# Side-chain replacements in a nanobody designed against DegU

The starting design was a 124-residue nanobody (VHH), modelled with all three of its complementarity-determining regions (CDRs) against the transcriptional regulatory protein DegU.

Target sequence: MTTVLIEDYALLRVAIQHVLERVRNAEDILAISPAHLLNMPGSINRPVELLVVGCSGVAEPDIGLLSQAMALFMPRLVLALYSVLDQSVMAACARAGVAGYLPKASSPDALAAAVSLVLAGGECYPQPAARLLGASQNPVQELRELTQRQEEILQLLVQGKTMREIGQHVGISVATVKSHARTLYWKLNARNQAEAAYIAVQMGLVRGSGKPGDST

Starting nanobody sequence: QVQLQESGGGLVQAGGSLRLSCAASGRTFSTTAMGWFRQAPGKEREFVAAINLAFLVTYDADSVKGRFAISRDNAKNTVYLQMNSLKPEDTAVYYCAALGGSRWVSTADDYDYWGQGTQVTVSS

Folding the sequences together gives this model.
């Protein structure tokens, strides 16, 4: 069963490869650069169980690299490693079913433990994600679900309320409403309020839209 | 709790085209991928195509590569399968499926939710 490692910095790639060899057979590990990925043939005849991707900390290139590697290798499990934590990359990873998002600065023991946990079906996301998304004990699940505040704000957005009206209704500042709304649009993969409202209705996220007189 | 409804199947001449649609409803926020599988009479269900819903990464089976294309309309929460250059061997019941979490997108056993299926028949 094949493990693919993609890391741009050659010394780090070798170091991470050695850590992976503690939990996988060395002959089952393909360690490459992002540049090599671009020159790969269109398919690989072996199933890829684990894809490990070294991220730069710049969101658009990181998402592009993850997307390209996932398309080429069709992996069962994905683990992303970061130099600098980026909340948008972390959220995109969680929504995409990536099993973990860890620092490249992790100790070899911590990285090997995280890989073993991911291979066993566990998930590894950083503690700051849990605090940003509430006091959830499962930060990956938190990234995949709406908070109570986000559901409340979404309900009001579906009713066509402005950010100011929402702030007045909920008792928080317009700036705080906009912060919640940005996170909410990001979780819904929505570009604006109208799209978020549409997605919410389609996904069944809005409780009782309520038409007067409907008894059926 | 995700409900999937396929549409767009039917009878088509060889060389023709069809577009299948799969509308998802219910608690779809946690779904990470959606896919299409097909089952011809007397054969096992086979992977056709899948799309990762966050990165919009597409996956195609070799048997349909270059002829079929999966896509998504995020605003409508609908996934499409564009089928071109259809052959009689493409005749099958086509099923839409949805996957939560990290698993094989090409493995039917890993998908959590399934539609009822839509018949595609390609005549010579």
């Amino acid at each position: 069963m094949t493990t693919v490692l993609i890391e741009d910095y050659a010394l780090l790639r070798v170091a991470i490869q050695h850590v992976l060899e503690r939990v996988r057979n060395a002959e089952d590990i393909l360690a490459i650069s992002p540049a090599h990925l671009l020159n790969m043939p269109g398919s690989i005849n072996r199933p890829v169980e684990l894809l490990v991707v070294g991220c730069s900390g710049v969101a658009e290139p990181d998402i592009g690299l993850l997307s390209q590697a996932m398309a080429l290798f069709m992996p069962r499990l994905v683990l992303a490693l970061y130099s600098v934590l980026d909340q948008s990359v972390m959220a995109a990873c969680a929504r995409a079913g990536v099993a973990g998002y860890l620092p490249k600065a992790s100790s070899p023991d911590a990285l090997a433990a995280a890989v073993s946990l991911v291979l066993a079906g566990g998930e590894c996301y950083p503690q700051p994600a849990a605090r940003l998304l509430g006091a959830s004990q499962n930060p990956v699940q938190e990234l995949r679900e709406l908070t109570q505040r986000q559901e409340e704000i979404l309900q009001l957005l579906v009713q066509g309320k402005t950010m100011r009206e929402i702030g007045q209704h909920v008792g928080i500042s317009v700036a705080t409403v906009k912060s919640h709304a940005r996170t909410l649009y990001w979780k819904l993969n929505a570009r604006n309020q109208a799209e978020a409202a549409y997605i919410a209705v389609q996904m069944g996220l809005v409780r009782g839209s309520g038409k007067p007189g409907d008894s059926t | 709790q995700v409900q999937l409804q396929e549409s767009g199947g039917g009878l088509v001449q060889a060389g023709g085209s069809l577009r299948l649609s799969c509308a998802a409803s219910g608690r779809t926020f946690s779904t990470t991928a959606m896919g299409w599988f097909r089952q011809a009479p007397g054969k096992e269900r086979e992977f056709v195509a899948a799309i990762n819903l966050a990165f919009l990464v597409t996956y195609d089976a070799d048997s349909v590569k270059g002829r079929f294309a999966i896509s998504r309309d995020n605003a409508k929460n609908t996934v499409y399968l564009q089928m071109n250059s259809l052959k009689p061997e493409d005749t099958a019941v086509y099923y839409c499926a949805a996957l939560g979490g990290s698993r094989w997108v090409s493995t039917a056993d890993d998908y959590d939710y399934w539609g009822q299926g839509t018949q595609v028949t390609v005549s010579s």

All structures were computed, and effects on binding were inferred from them rather than measured. Numbering ran sequentially along each chain, without an antibody scheme.

The nanobody's CDR2 lay across a largely hydrophobic, helical surface, where its F55 met target I63, L66, M70, A92 and A96. From CDR1, F29 reached a separate patch around target L146, while CDR3 rested against target G97 and R76. Each round made replacements in the incumbent, the best nanobody up to that point.

## Round 1: R to V at position 27, Y to M at position 59

In the starting nanobody, R27 of CDR1 only grazed target M203, and Y59 of CDR2 leaned on target M74. With valine and methionine in their places, the predicted complex seemed more loosely bound, and the starting design was kept. No reliable pose emerged. The aromatic ring may have covered M74 better than a flexible chain could, but the two effects were not separated.

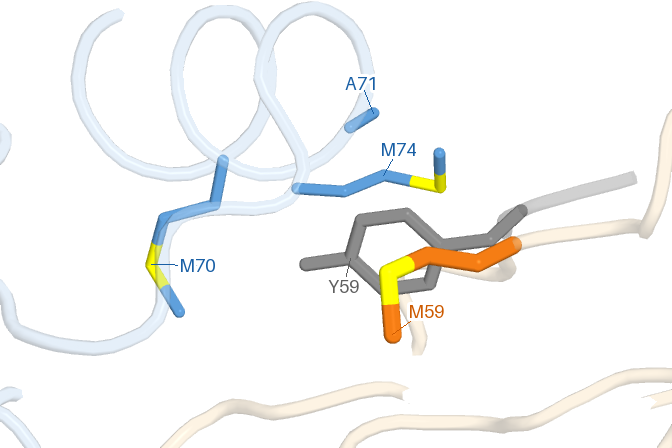
Y to M at position 59 beside target M70, A71 and M74, with the old side chain gray, the new one orange and target residues blue. Dashes in these pictures mark polar contacts in a single prediction; some don't hold up in repeat predictions, and the text doesn't count them.

## Round 2: R to A at position 27, F to Y at position 55, S to E at position 102

Alongside the peripheral R27, this round changed F55 in the target's helical patch and S102, which touched target G97. Against the target, these replacements made for a far worse predicted binder and were dropped. The variant could not be placed with confidence. Burying a hydroxyl among nonpolar residues, or a carboxylate against G97, could each have been costly.

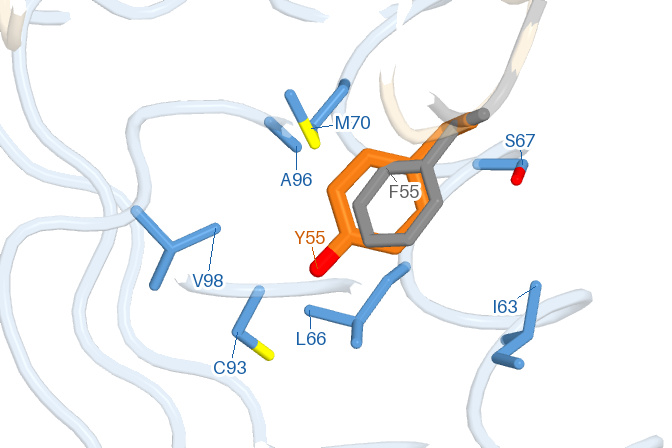
F to Y at position 55, laid onto the incumbent's pose among target I63, L66, M70 and A96.

## Round 3: N to F at position 52, Y to M at position 59

In CDR2, N52 touched target A96 and hydrogen-bonded to its backbone, while Y59 contacted target M74. Owing to the two replacements, the modelled complex weakened greatly, and neither was kept. Its geometry was uncertain. Since the methionine had accompanied a smaller loss in round 1, suspicion fell on the phenylalanine, whose side chain was bulkier than asparagine and unable to make its hydrogen bond.

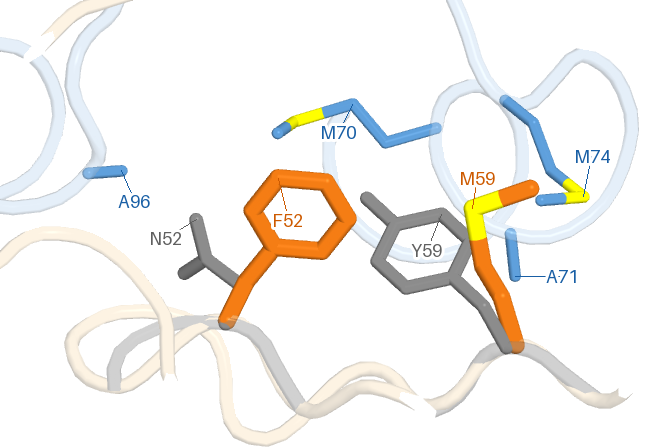
N to F at position 52 and Y to M at position 59, laid onto the incumbent's pose near target M70, A71, M74 and A96.

## Round 4: F to S at position 29, W to S at position 104

The nanobody's F29 lay against target R144, E145, L146, K187 and L188, and its W104 against target R76. With serine at both positions, the complex was predicted to be more loosely bound, so the incumbent stood. No dependable pose was found, although removing two large rings probably sacrificed packing surface.

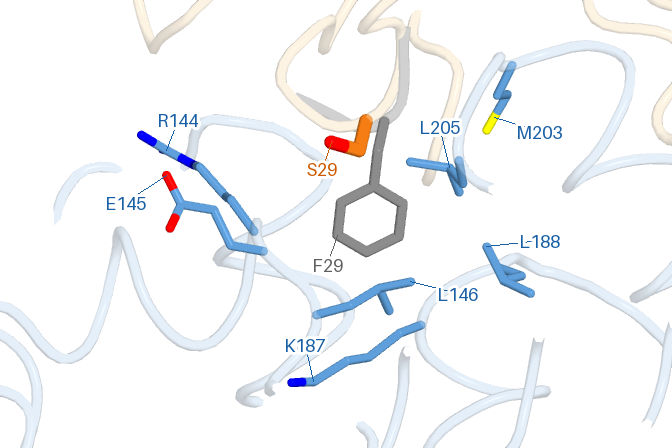
F to S at position 29, laid onto the incumbent's pose beside target R144, E145, L146, K187 and L188.

## Round 5: F to D at position 29

Here F29, the CDR1 ring beside target L146 and L188, was replaced alone. Aspartate made for a worse binder in the prediction and was discarded. Its contacts could not be established. Although target R144 and K187 offered positive charge nearby, the result suggested that this site favored nonpolar bulk over a short acidic side chain.

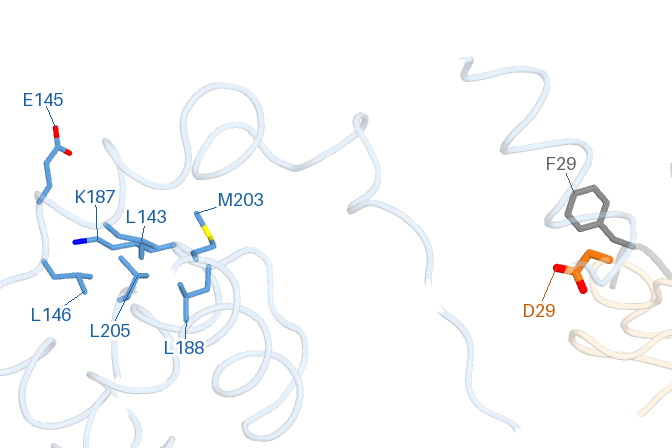
F to D at position 29, near target E145, L146, K187 and L188.

## Round 6: R to I at position 27, W to Q at position 104

The nanobody's R27 brushed target M203, and its W104 rested on target R76. Owing to isoleucine and glutamine at these positions, the computed complex weakened sharply, and the incumbent remained. There was no trustworthy pose to inspect. As in round 4, a polar side chain may have suited position 104 poorly, though neither round tested it alone.

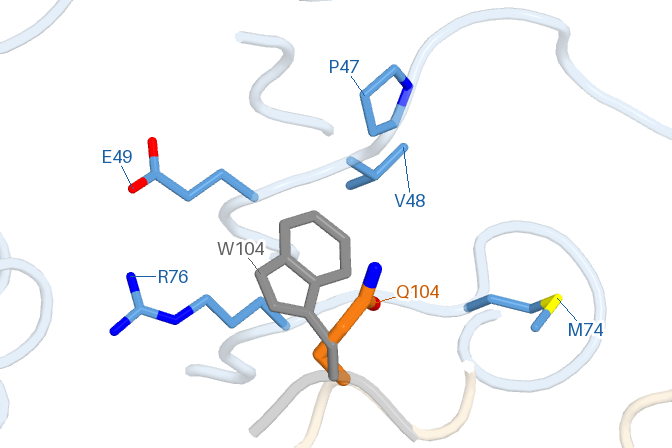
W to Q at position 104, laid onto the incumbent's pose near target P47, V48, E49 and R76.

## Round 7: T to I at position 107

In CDR3, T107 had no consistent contact with the target. With isoleucine there, the modelled complex seemed more tightly bound, and this variant became the incumbent. I107 made no consistent contact either, but the pose shifted, and the nanobody's F29 lost touch with target E145, K187 and L188. The contacts did not explain the gain; an effect on loop conformation was one possibility.

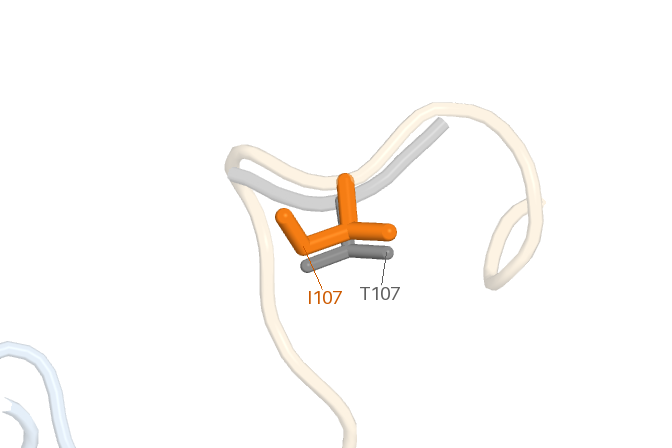
T to I at position 107, with no target residue close enough to be drawn.

## Round 8: A to S at position 54, S to F at position 102, R to L at position 103

In the new incumbent, A54 sat against target R95 and A96. Its S102 touched target L77 and hydrogen-bonded to the backbone of target G97, while its R103 paired backbone to backbone with target R76. The three replacements made for a far worse predicted binder and were rejected. No pose was convincing. Phenylalanine could not have kept the serine's side-chain hydrogen bond and may have crowded the loop, but the other changes could also have contributed.

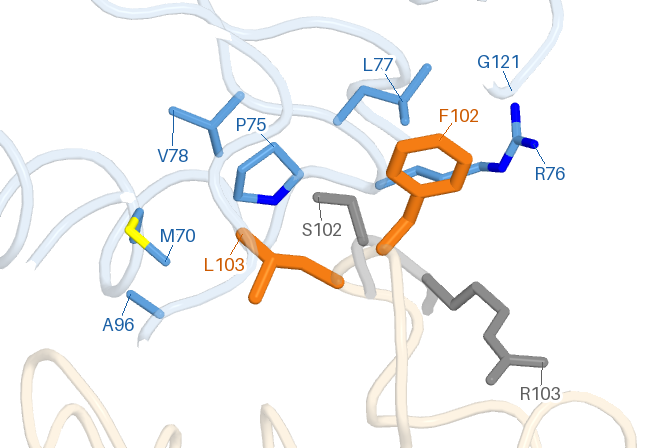
R to L at position 103 and S to F at position 102, laid onto the incumbent's pose near target P75, R76, L77 and V78.

## Round 9: S to P at position 102, W to I at position 104, D to S at position 109

Within CDR3, S102 contacted target L77 and G97, W104 lay on target P47, V48, E49 and R76, and D109 had no stable partner on the target. Owing to these replacements, the predicted complex strengthened, and all three were carried forward.

The pose shifted again. P102 now met target A99 and E123, while I104 settled against target M70, V78 and G97 and formed a main-chain hydrogen bond with target R76. The nanobody's R103 and V105 gained main-chain bonds to target G97 and P75, respectively, and its D110 gained a salt bridge to target R76. Rigid proline and β-branched isoleucine plausibly helped the loop pair with the target's strand, although no single replacement could be credited.

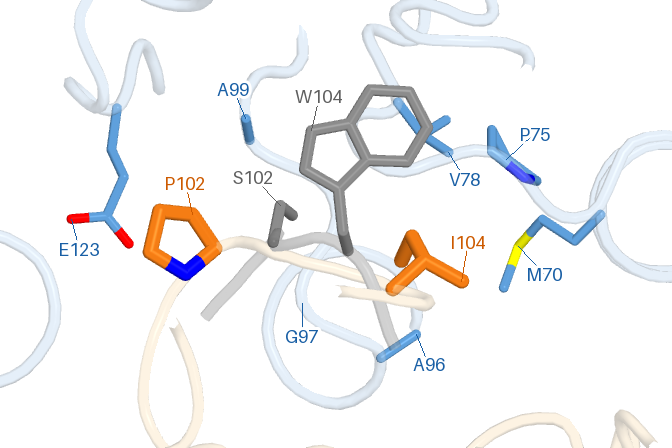
W to I at position 104 and S to P at position 102 near target M70, V78, G97, A99 and E123, with the earlier nanobody laid onto the new pose.

## Round 10: R to N at position 27

At this stage, the nanobody's R27 had no persistent target contact. With asparagine in its place, the computed complex seemed about as tightly bound, and the incumbent was retained. N27 only skimmed target E145, consistent with a position at the rim of the interface.

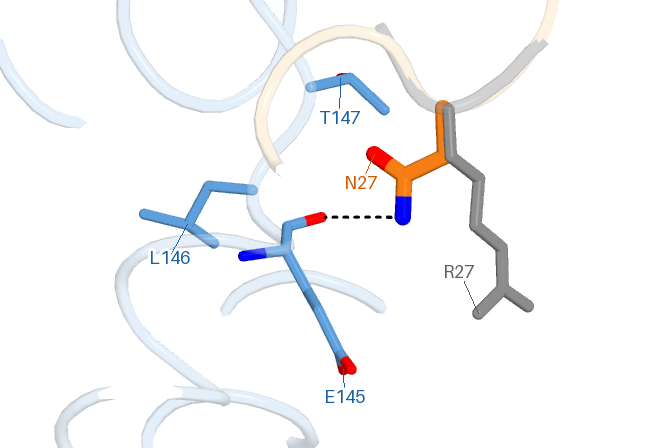
R to N at position 27 near target E145, L146 and T147, with the earlier nanobody laid onto the new pose.

## Round 11: F to L at position 55, P to W at position 102

The incumbent's F55 nestled among target I63, L66, S67, M70, A92 and A96, and its P102 met target A99 and E123. Leucine and tryptophan made for a far worse binder by prediction, and both were dropped. The binding mode was unresolved. Leucine may have underfilled the helical patch, while tryptophan may have been too large for position 102.

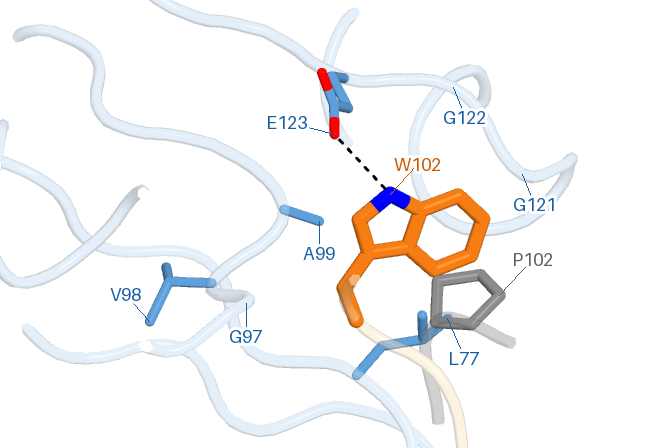
P to W at position 102, near target L77, G97, A99 and E123.

## Round 12: L to I at position 99, V to A at position 105

In CDR3, L99 made no regular target contact, whereas V105 touched target M74 and shared a backbone hydrogen bond with target P75. After both replacements, the modelled complex held about as well as before, and neither was adopted. I99 remained uninvolved, and A105 only grazed M74 and P75. Gains in CDR1 may have compensated: R27 formed a salt bridge with target E151, and F29 reached target L188 and M203.

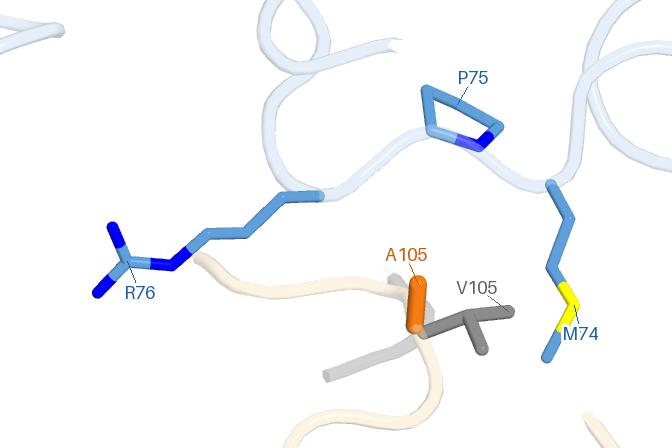
V to A at position 105 beside target M74, P75 and R76, with the earlier nanobody laid onto the new pose.

## Round 13: F to M at position 55

This round changed only F55, which spanned the target helices bearing L66 and A92. With methionine there, the predicted complex seemed far more loosely bound, so phenylalanine stayed. Although no reliable pose was obtained, the loss belonged to this position alone. Hydrophobicity was apparently insufficient, and a preference for a flat, wholly nonpolar ring would also fit the tyrosine and leucine variants.

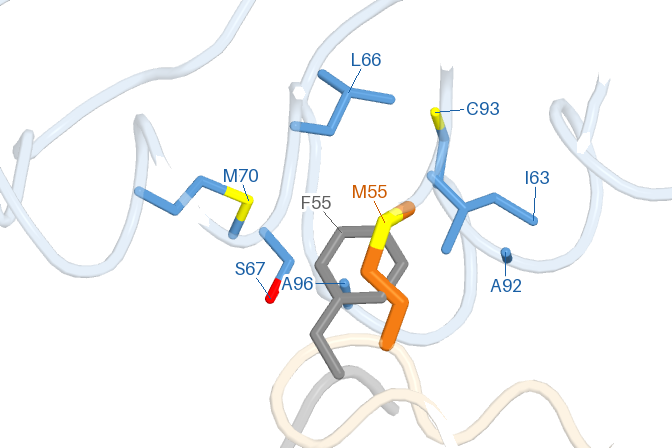
F to M at position 55, among target I63, L66, S67, M70, A92 and A96.

## Round 14: A to S at position 33, A to P at position 108

Neither A33 in CDR1 nor A108 in CDR3 consistently touched the target. Serine and proline made for a better predicted binder, which became the incumbent. The new residues also lacked stable target contacts, but framework F47 gained contact with target M74, and the nanobody's V57 lost contact with target S67. The benefit was presumably indirect, perhaps through a stiffer CDR3 or altered packing between the loops, and could have come from either replacement.

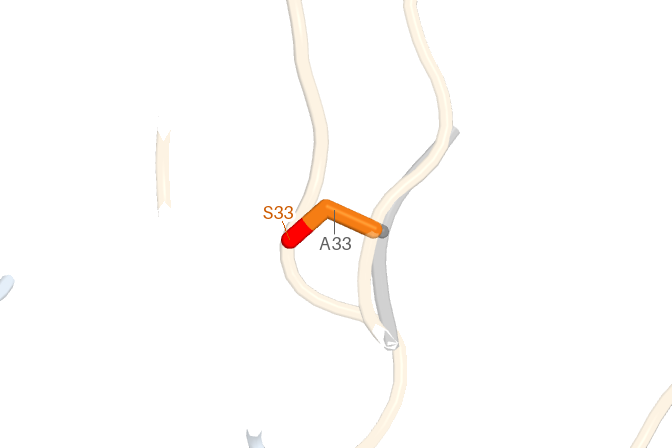
A to S at position 33, with the earlier nanobody laid onto the new pose and no target residue close enough to be drawn.

## Round 15: F to M at position 29, T to I at position 31, T to S at position 32

In CDR1, F29 now lay against target L146, E151, L154 and L205. The backbones of F29 and T31 hydrogen-bonded to target R95, and T32 touched target A96 and G97. Following the three replacements, the complex was predicted to hold much as before, and the incumbent was kept. M29 contacted target R95 and E151, I31 had no stable partner, and S32 retained target A96, while the nanobody's V57 regained target S67. Methionine may have supplied nonpolar bulk that serine and aspartate had lacked in the earlier pose.

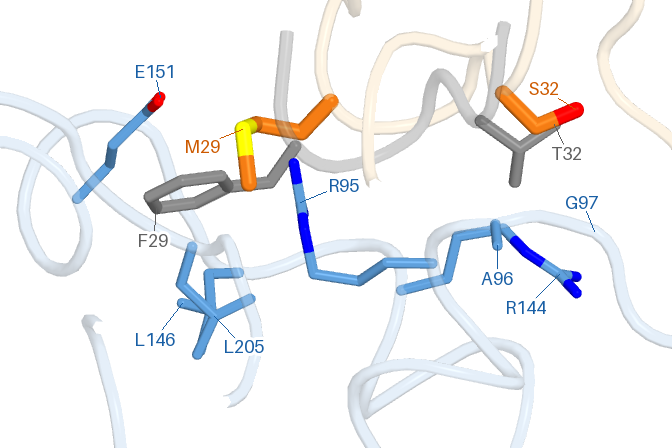
F to M at position 29 and T to S at position 32, near target R95, A96, G97, L146 and E151.

## Round 16: R to K at position 27, T to D at position 31, S to R at position 106

The incumbent's R27 formed a salt bridge with target E145, its T31 backbone bonded to target R95, and its S106 hydrogen-bonded to target R76. Owing to these replacements, the computed complex weakened greatly, and none was retained. The new contacts were uncertain. An arginine beside target R76 could have caused repulsion and crowding, but the CDR1 changes could not be excluded.

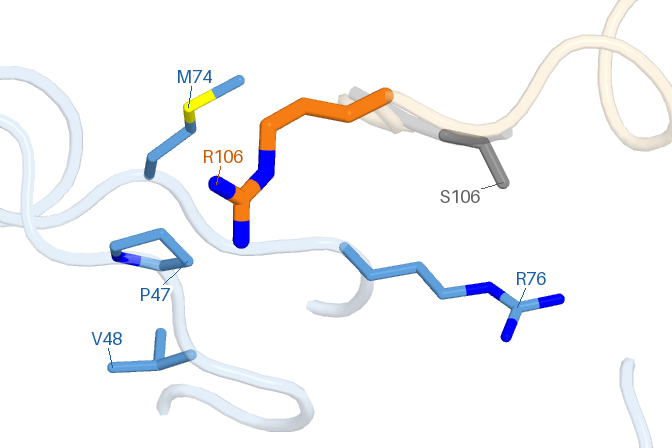
S to R at position 106, laid onto the incumbent's pose near target P47, V48, M74 and R76.

## The resulting design and the target's preferences

The best design came from round 14 and was predicted to bind far better than the start. It carried A to S at position 33, S to P at position 102, W to I at position 104, T to I at position 107, A to P at position 108 and D to S at position 109.

Final nanobody sequence: QVQLQESGGGLVQAGGSLRLSCAASGRTFSTTSMGWFRQAPGKEREFVAAINLAFLVTYDADSVKGRFAISRDNAKNTVYLQMNSLKPEDTAVYYCAALGGPRIVSIPSDYDYWGQGTQVTVSS

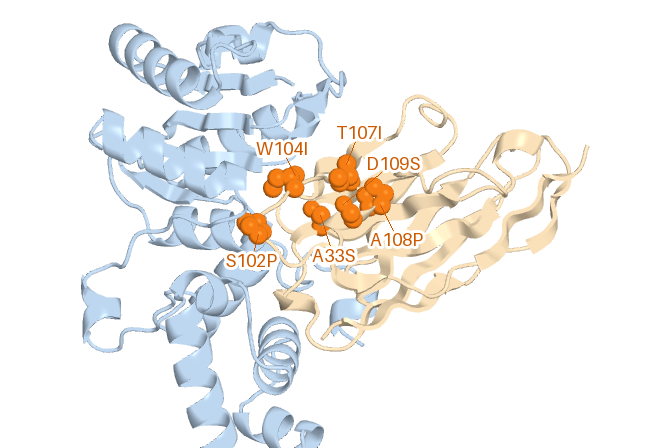
The whole final complex, with the target pale blue, the nanobody pale orange and side chains that differ from the start shown as orange spheres.

On the target's helical patch, the predictions favored phenylalanine at nanobody position 55, the clearest single requirement. Beside it, N52 bonded to the backbone of target A96, and Y59 covered target M70 and M74, although neither was tested alone. In CDR1, position 29 appeared to need a sizeable nonpolar side chain, while positions 27, 31 and 32 tolerated some change.

In CDR3, the predictions favored a loop that paired its backbone with target P75, R76 and G97. This arrangement had compact proline at position 102, branched, nonpolar isoleucine at 104, and S106 and D110 as polar and acidic partners for target R76. Replacements without direct contacts also helped, namely I107 alone and S33 together with P108.

The predictions argued most directly against methionine at nanobody position 55 and aspartate at 29. More tentatively, because these came with other changes, they disfavored tyrosine or leucine at 55, serine at 29, phenylalanine at 52, methionine at 59, bulky or acidic residues at 102, polar residues at 104, and added positive charge beside target R76.